User: The target is a DUF371 domain-containing protein from Nitrososphaerota: MVQDEVIFYGHPNVQSLHGKTVEITKDEHLTLRGDCIIGVRASKACADLDETLKRRLASNDSVVSIEIMVGSETFVINGRGDERISLQNPHDIVIRKTNFVCPRTLSVRCDKASSDVPRKIVKMLQDKDAKGIFRITIE
The starting binder is a nanobody, numbered sequentially rather than by an antibody scheme: EVQLVESGGGLVQPGRSLTLSCAASGFTFSNNDVGWYRQAPGKQRELVAAIYKSFIYYADSVKGRFTISRDNAKNSIYLQMNSLRPEDTALYYCAADDGRTDDPYWGQGTQVTVSS

A model of the two together, with the target as the first chain:
Amino acid sequence: MVQDEVIFYGHPNVQSLHGKTVEITKDEHLTLRGDCIIGVRASKACADLDETLKRRLASNDSVVSIEIMVGSETFVINGRGDERISLQNPHDIVIRKTNFVCPRTLSVRCDKASSDVPRKIVKMLQDKDAKGIFRITIE
Amino acid sequence: EVQLVESGGGLVQPGRSLTLSCAASGFTFSNNDVGWYRQAPGKQRELVAAIYKSFIYYADSVKGRFTISRDNAKNSIYLQMNSLRPEDTALYYCAADDGRTDDPYWGQGTQVTVSS
Repeated sequence: MVQDEVIFYGHPNVQSLHGKTVEITKDEHLTLRGDCIIGVRASKACADLDETLKRRLASNDSVVSIEIMVGSETFVINGRGDERISLQNPHDIVIRKTNFVCPRTLSVRCDKASSDVPRKIVKMLQDKDAKGIFRITIE
Repeated sequence: EVQLVESGGGLVQPGRSLTLSCAASGFTFSNNDVGWYRQAPGKQRELVAAIYKSFIYYADSVKGRFTISRDNAKNSIYLQMNSLRPEDTALYYCAADDGRTDDPYWGQGTQVTVSS
């Protein structure tokens, strides 16, 4: 089992309405056009993730579990690694339902996207002081 | 409507150079994920080089030989390809991602063939 965690914070403009992606970002600002972004001021971007985890994500065989935890609420997304994943972007982390890979892509063929995040969690994340944990696990 | 149009591909001998260009309409490259991808026959499309804000990425296979650049005034990106090798033979695509859509925008591609 290999795991890493990213702390992120809410923002009044969090919508979590994108049908195929979820994003967290180190940036502090978020406009309403960022409908896949669930959190800002992230403690880590792709480039900052654990090196053993990065090597495991760069494999077509890896099964990835992503937990989004806010307060007592937990939402789970399951996805896959991909040999093309580089994890070199220093600003963002993105997971995708599609198979598109760029330097921001953490996981592909995910079973859920930001539109699937329970509205209770989304409302909690509309508070700029709300703290979330984005936990990445490969068994 | 967003359109990305690549140009500059062709047939060249090993060791030569080419410059690829990609011009956008309906989309602004500045401050967005933009990059060059390539697909050789029978292989998956792979990232060659990308620009995102101040971050520039190169695939290991092209680092030191290829240079990506952006000209915001012309709303264009370029790929300078030096010291071309037969393994660089591929269809080269320009791609742009504004973070608001599911899939990136793709051009139609420009063929680069490196052979004697």
How does it sit?

Model: Its CDR2 residues Y52, F55 and Y57 lie along the target's S86 to D92 stretch, while its Y37, P104 and W106 gather around target F100. Salt bridges join binder D33 to target R104, binder D97 to R96 and R104, and binder K53 to D27. All structures and outcomes here are computed predictions, untested by experiment.

User: With that as the baseline, does binding survive Y57N/R100I intact?

Model: No, it is predicted to weaken. In the baseline, binder Y57 rests on target S86, Q88 and P103, and binder R100 lies against the similarly charged target R33. The variant cannot be placed reliably, so its contacts offer no explanation.

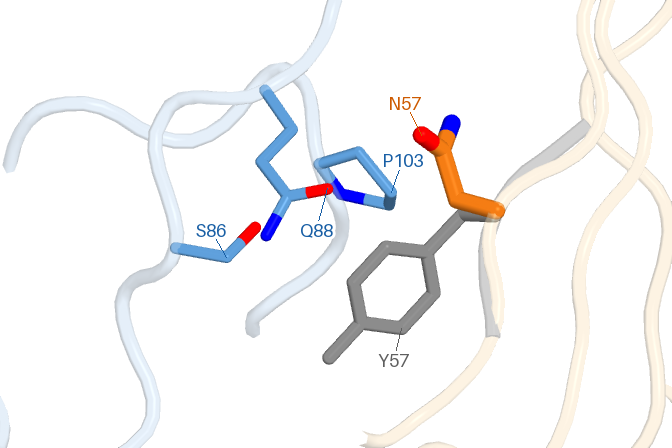
Y57N laid onto the earlier pose near target S86, Q88 and P103, with the old side chain gray, the new one orange and target residues blue. Only one of the repeated predictions is pictured each time, with dashes for its possible hydrogen bonds; the text goes by what most predictions agree on, which may be fewer bonds.

User: Is the D33E/F55T variant a stronger binder?

Model: No, it is expected to bind about as well, so the baseline stays. Binder E33 keeps the bridge to target R104 and reaches C102. T55 retains only target P90 from the ring's contacts with Q88, N89, P90 and P103, perhaps offset by binder Y57's new hydrogen bond to N89.

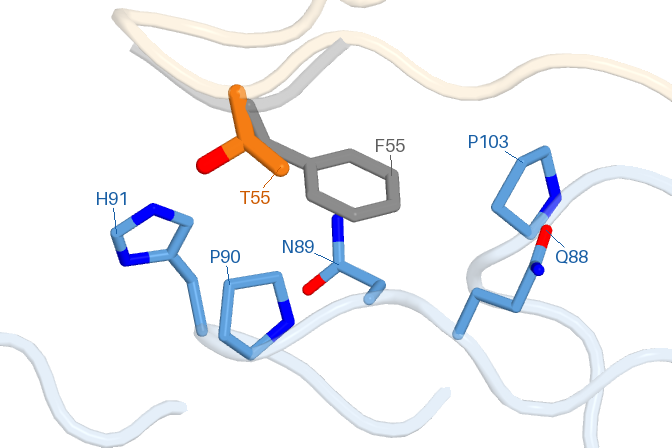
F55T beside target Q88, N89, P90 and P103.

User: Is Y57W/D102Q likely to hurt the interaction?

Model: Yes, the prediction is that it hurts. The swaps enlarge the binder's ring at 57 and neutralize its D102, which touches target K20 and bonds through its backbone to H18. No dependable pose emerges to show why this fares worse.

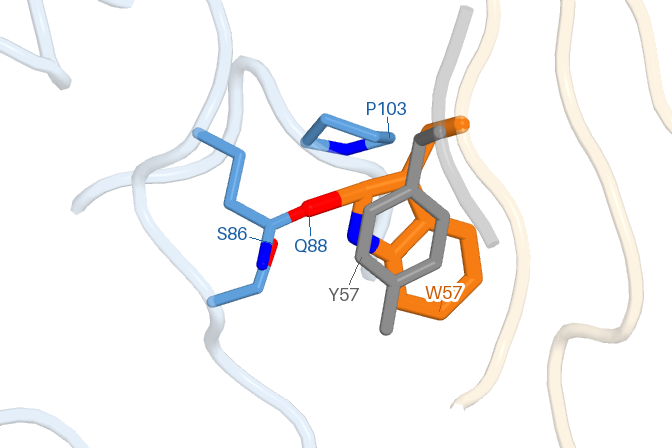
Y57W beside target S86, Q88 and P103.

User: Is R100Q/D102Y bad news for binding?

Model: Yes, bad news as modelled. The binder gives up charges beside target R33 and K20, but the variant's placement is uncertain and the cause stays open.

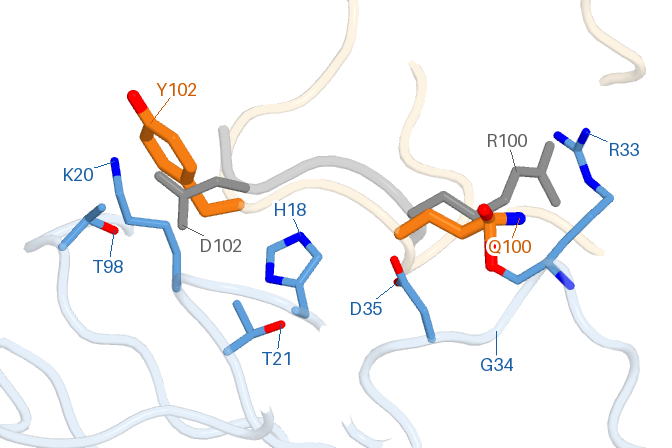
R100Q/D102Y near target H18, K20, T21 and R33.

User: Gain, loss or no change from D33G/G99R?

Model: A large predicted gain, and the new baseline. Binder G99 only grazes target C36, whereas R99 bridges to target E23 and D92 and rests on I37, despite the nearby positive R104. Binder G33 loses the bridge to R104, and binder Y52 shifts from target H91 and D92 to C102 and P103. Reaching the acidic pair plausibly helps, though this round doesn't separate the swaps.

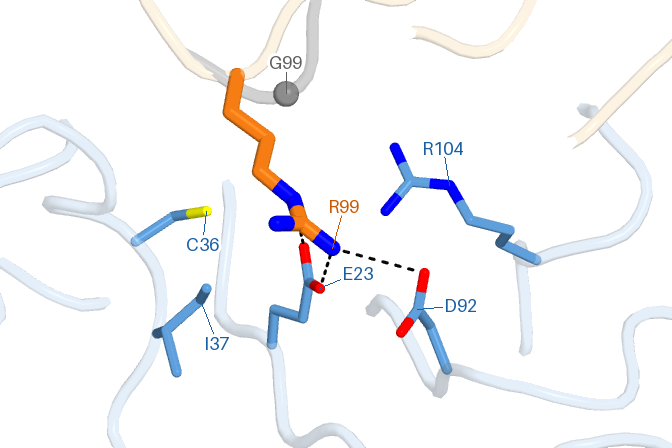
G99R among target E23, C36, I37, D92 and R104.

User: Does binding survive R99M intact?

Model: No, predicted binding weakens sharply. Methionine is long but neutral, losing the bridges to target E23 and D92 and only brushing the site. This lone swap suggests that length cannot replace arginine's charged tip.

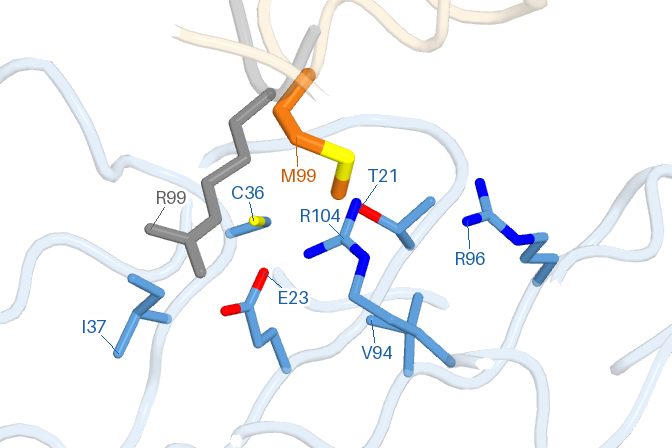
R99M near target E23, C36, I37 and R104.

User: Is the K53R variant a stronger binder?

Model: Yes, it is computed to be stronger and joins the baseline. Both side chains bridge to target D27 and lean on H91. Arginine's broad, flat tip may suit these partners better, but the contacts show no difference.

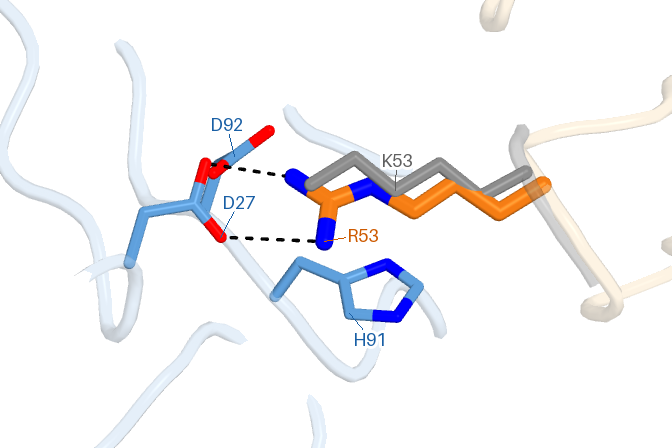
K53R beside target D27, H91 and D92.

User: Is F29I/R53K likely to hurt?

Model: Yes, it is expected to. Binder position 29 makes no lasting target contact either way, and K53 keeps target D27 and H91. Binder Y52 moves from target C102 and P103 to H91. The loss fits a preference for arginine at 53, though F29I may contribute.

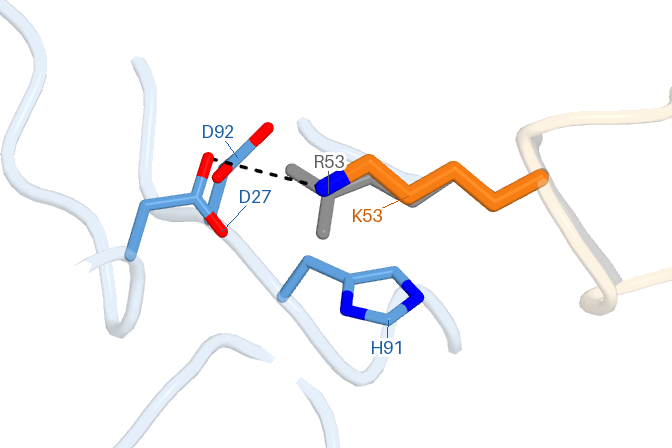
R53K beside target D27, H91 and D92.

User: Is D97N/R99N bad news?

Model: Yes, very bad news for predicted binding. Binder D97 loses its bridges to target R96 and R104, and binder R99 those to E23, D27 and D92. Both neutral amides hardly meet the target, suggesting that charge pairing matters here.

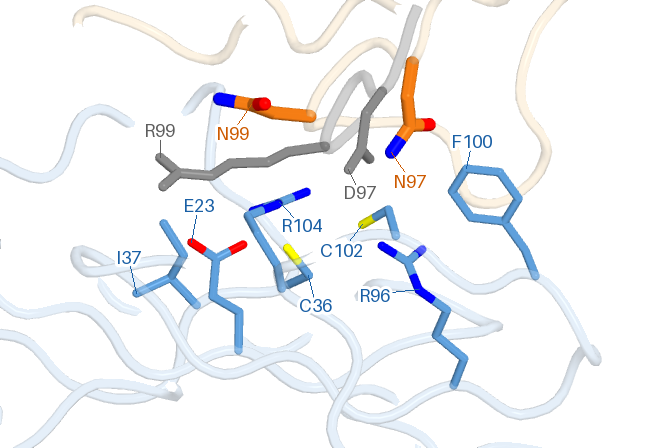
D97N/R99N near target E23, R96, F100 and R104.

User: Gain, loss or no change from F55T/P104A?

Model: Essentially no predicted change, so neither swap is kept. Binder A104 still touches target F100, while T55 loses the ring's hold on the target loops. The binder's D97 bridge to target R96 goes, but new ones from its R53 to target D92 and its D102 to target K20 may compensate.

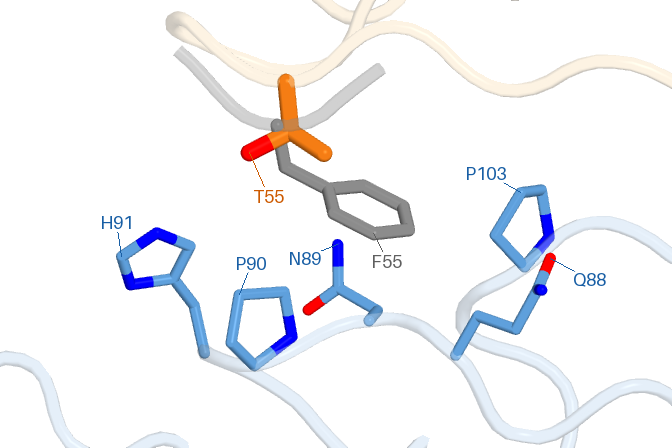
F55T near target Q88, N89, P90 and P103.

User: Does binding survive S54D/R100A intact?

Model: Yes, it is predicted to improve, and both swaps enter the baseline. Binder D54 hydrogen-bonds to target H91, where serine has no stable partner. Binder A100 still touches target R33, which now bridges to binder D98. Removing a positive neighbor may free R33 for that pairing, but either swap could account for the gain.

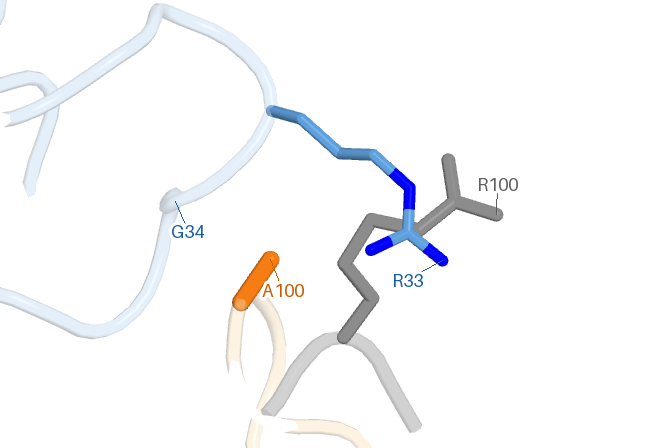
R100A near target R33 and G34, with the old binder laid onto the new pose.

User: Is the Y52H/D97I variant a stronger binder?

Model: No, it is modelled as weaker. Binder position 52 leaves target C102, P103 and R104 to touch H91 and hydrogen-bond to N89. Binder I97 trades the bridges to target R96 and R104 for nonpolar contact with F100 and C102. Together, the new contacts seem a poor exchange.

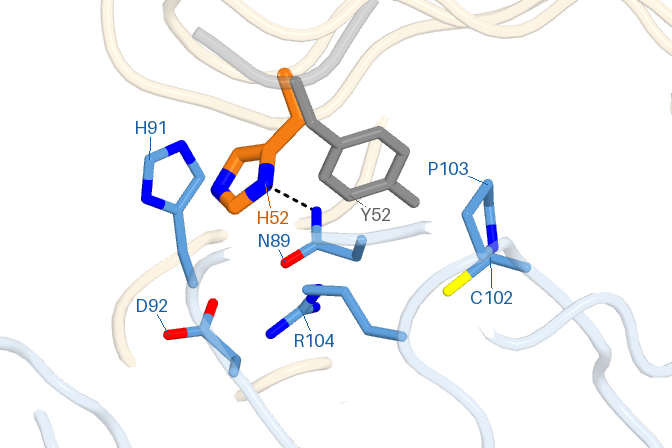
Y52H among target N89, H91, C102, P103 and R104.

User: Is Y52N alone likely to hurt?

Model: Yes, predicted binding drops. Asparagine also hydrogen-bonds to target N89 and abandons C102, P103 and R104. A small polar group apparently cannot replace tyrosine's broad ring against that loop.

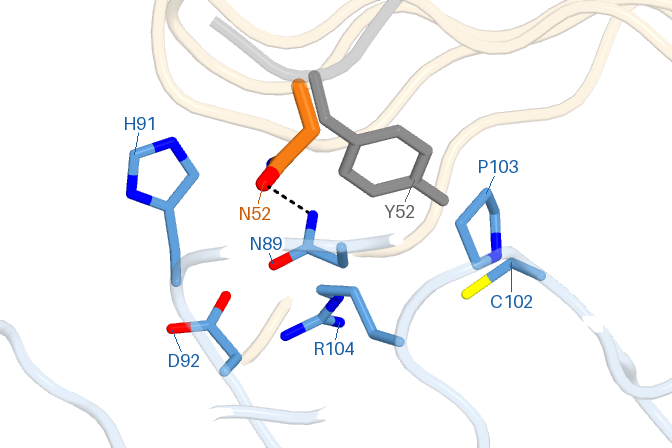
Y52N among target N89, C102, P103 and R104.

User: Is R53Q/R99H bad news?

Model: Yes, the computed loss is large. Binder Q53 hydrogen-bonds to target H91 but drops the D27 bridge. Binder H99 hydrogen-bonds to target E23 and D92, where arginine bridges to both and to D27. Shorter and mostly neutral, histidine probably suits this acidic cluster less well, though both swaps may cost.

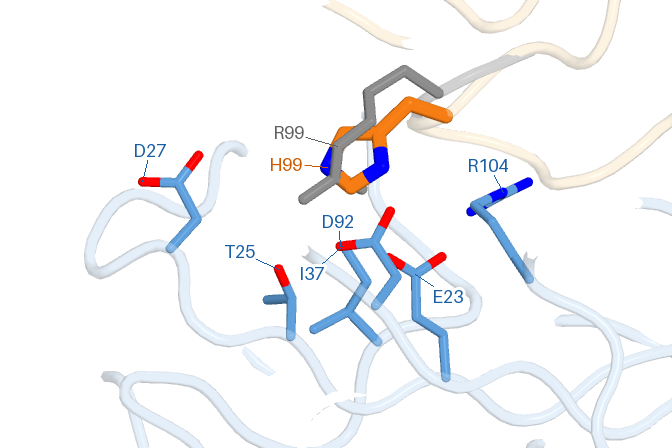
R99H facing target E23, T25, D27 and D92.

User: Gain, loss or no change from D54S/R99G?

Model: A large predicted loss. Binder S54 gives up the bond to target H91, and G99 has no side chain to reach target E23, T25, D27 or D92. The size echoes R99M, though D54S may add to it.

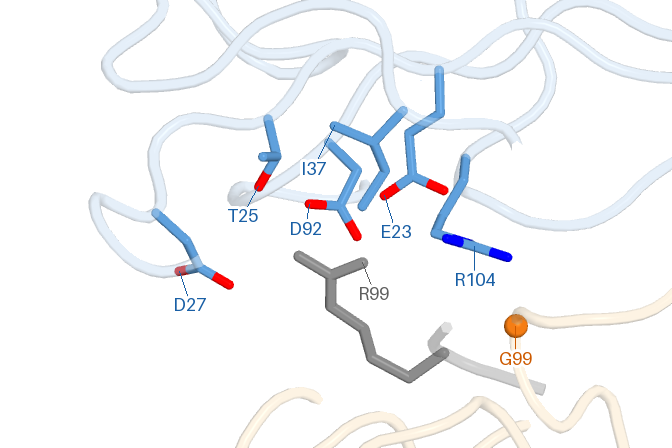
R99G near target E23, T25, D27 and D92.

User: Does binding survive D98T intact?

Model: No, it is expected to weaken. Threonine loses the bridge to target R33 and finds no stable replacement, and binder A100 slips off R33 too. This points to a need for negative charge at binder position 98.

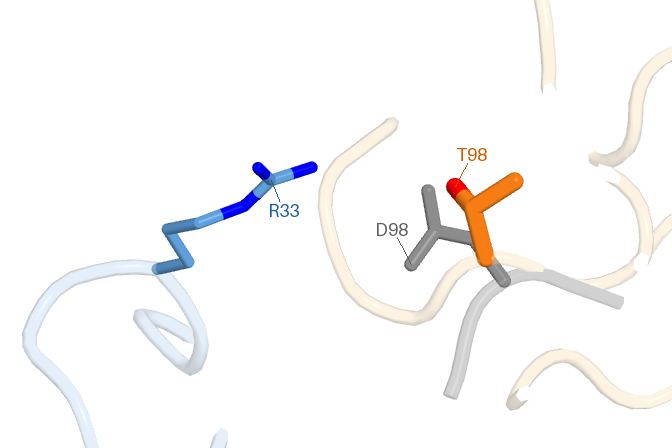
D98T beside target R33.

User: Is the D97S/D98G variant a stronger binder?

Model: No, it is predicted to be much weaker. The binder's bridges from these positions to target R33, R96 and R104 vanish, leaving S97 hydrogen-bonded to R104 and G98 just skimming it. The drop exceeds that for D98T, suggesting D97 matters too, although glycine may also loosen the loop.

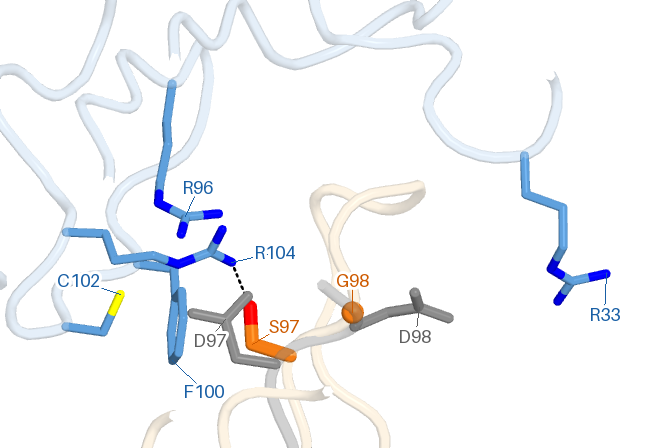
D97S/D98G near target R33, R96 and R104.

User: Is F55L/D98A likely to hurt?

Model: Yes, modelled binding suffers. Binder L55 preserves the contacts with target Q88, N89, P90 and P103, while A98 loses the bridge to target R33. Given D98T, the missing charge is the likelier cause.

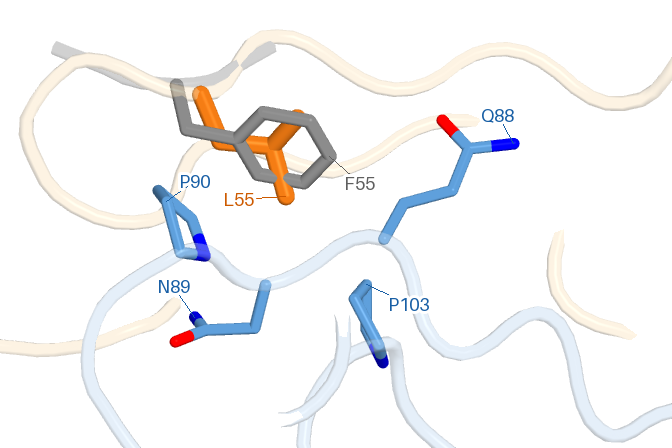
F55L beside target Q88, N89, P90 and P103.

User: Which design comes out best overall?

Model: The one carrying D33G/K53R/S54D/G99R/R100A, with a confidently modelled interface and far better predicted binding than the start.
Its sequence is: EVQLVESGGGLVQPGRSLTLSCAASGFTFSNNGVGWYRQAPGKQRELVAAIYRDFIYYADSVKGRFTISRDNAKNSIYLQMNSLRPEDTALYYCAADDRATDDPYWGQGTQVTVSS

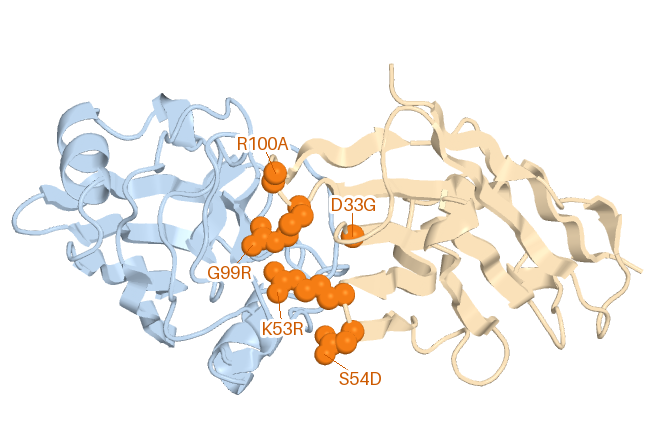
The whole final complex, with the target pale blue, the binder pale orange and side chains that differ from the start as orange spheres.

User: What does this target want from a binder?

Model: The predictions favor a CDR3 that matches the target's charges. The clearest preference is arginine at binder 99, reaching target E23, D27 and D92. Beside it, they favor aspartate at 98 for target R33 and, judging from paired swaps, at 97 for target R96 and R104.

In CDR2, they favor tyrosine at 52 against the target's C102 to R104 loop, and arginine over lysine at 53 for target D27. Binder D54 and a small A100 help as a pair, while G33 is only seen to help alongside G99R. Binder position 55 appears tolerant. The binder's Y37, P104 and W106 cover target F100 in both the starting and final designs, though their worth is never isolated.

The predictions argue against neutralizing binder positions 97 to 99 or shrinking its Y52, even when the replacement offers a hydrogen bond. Changes to binder Y57 or D102 also call for caution, although that evidence comes only from paired swaps with uncertain poses.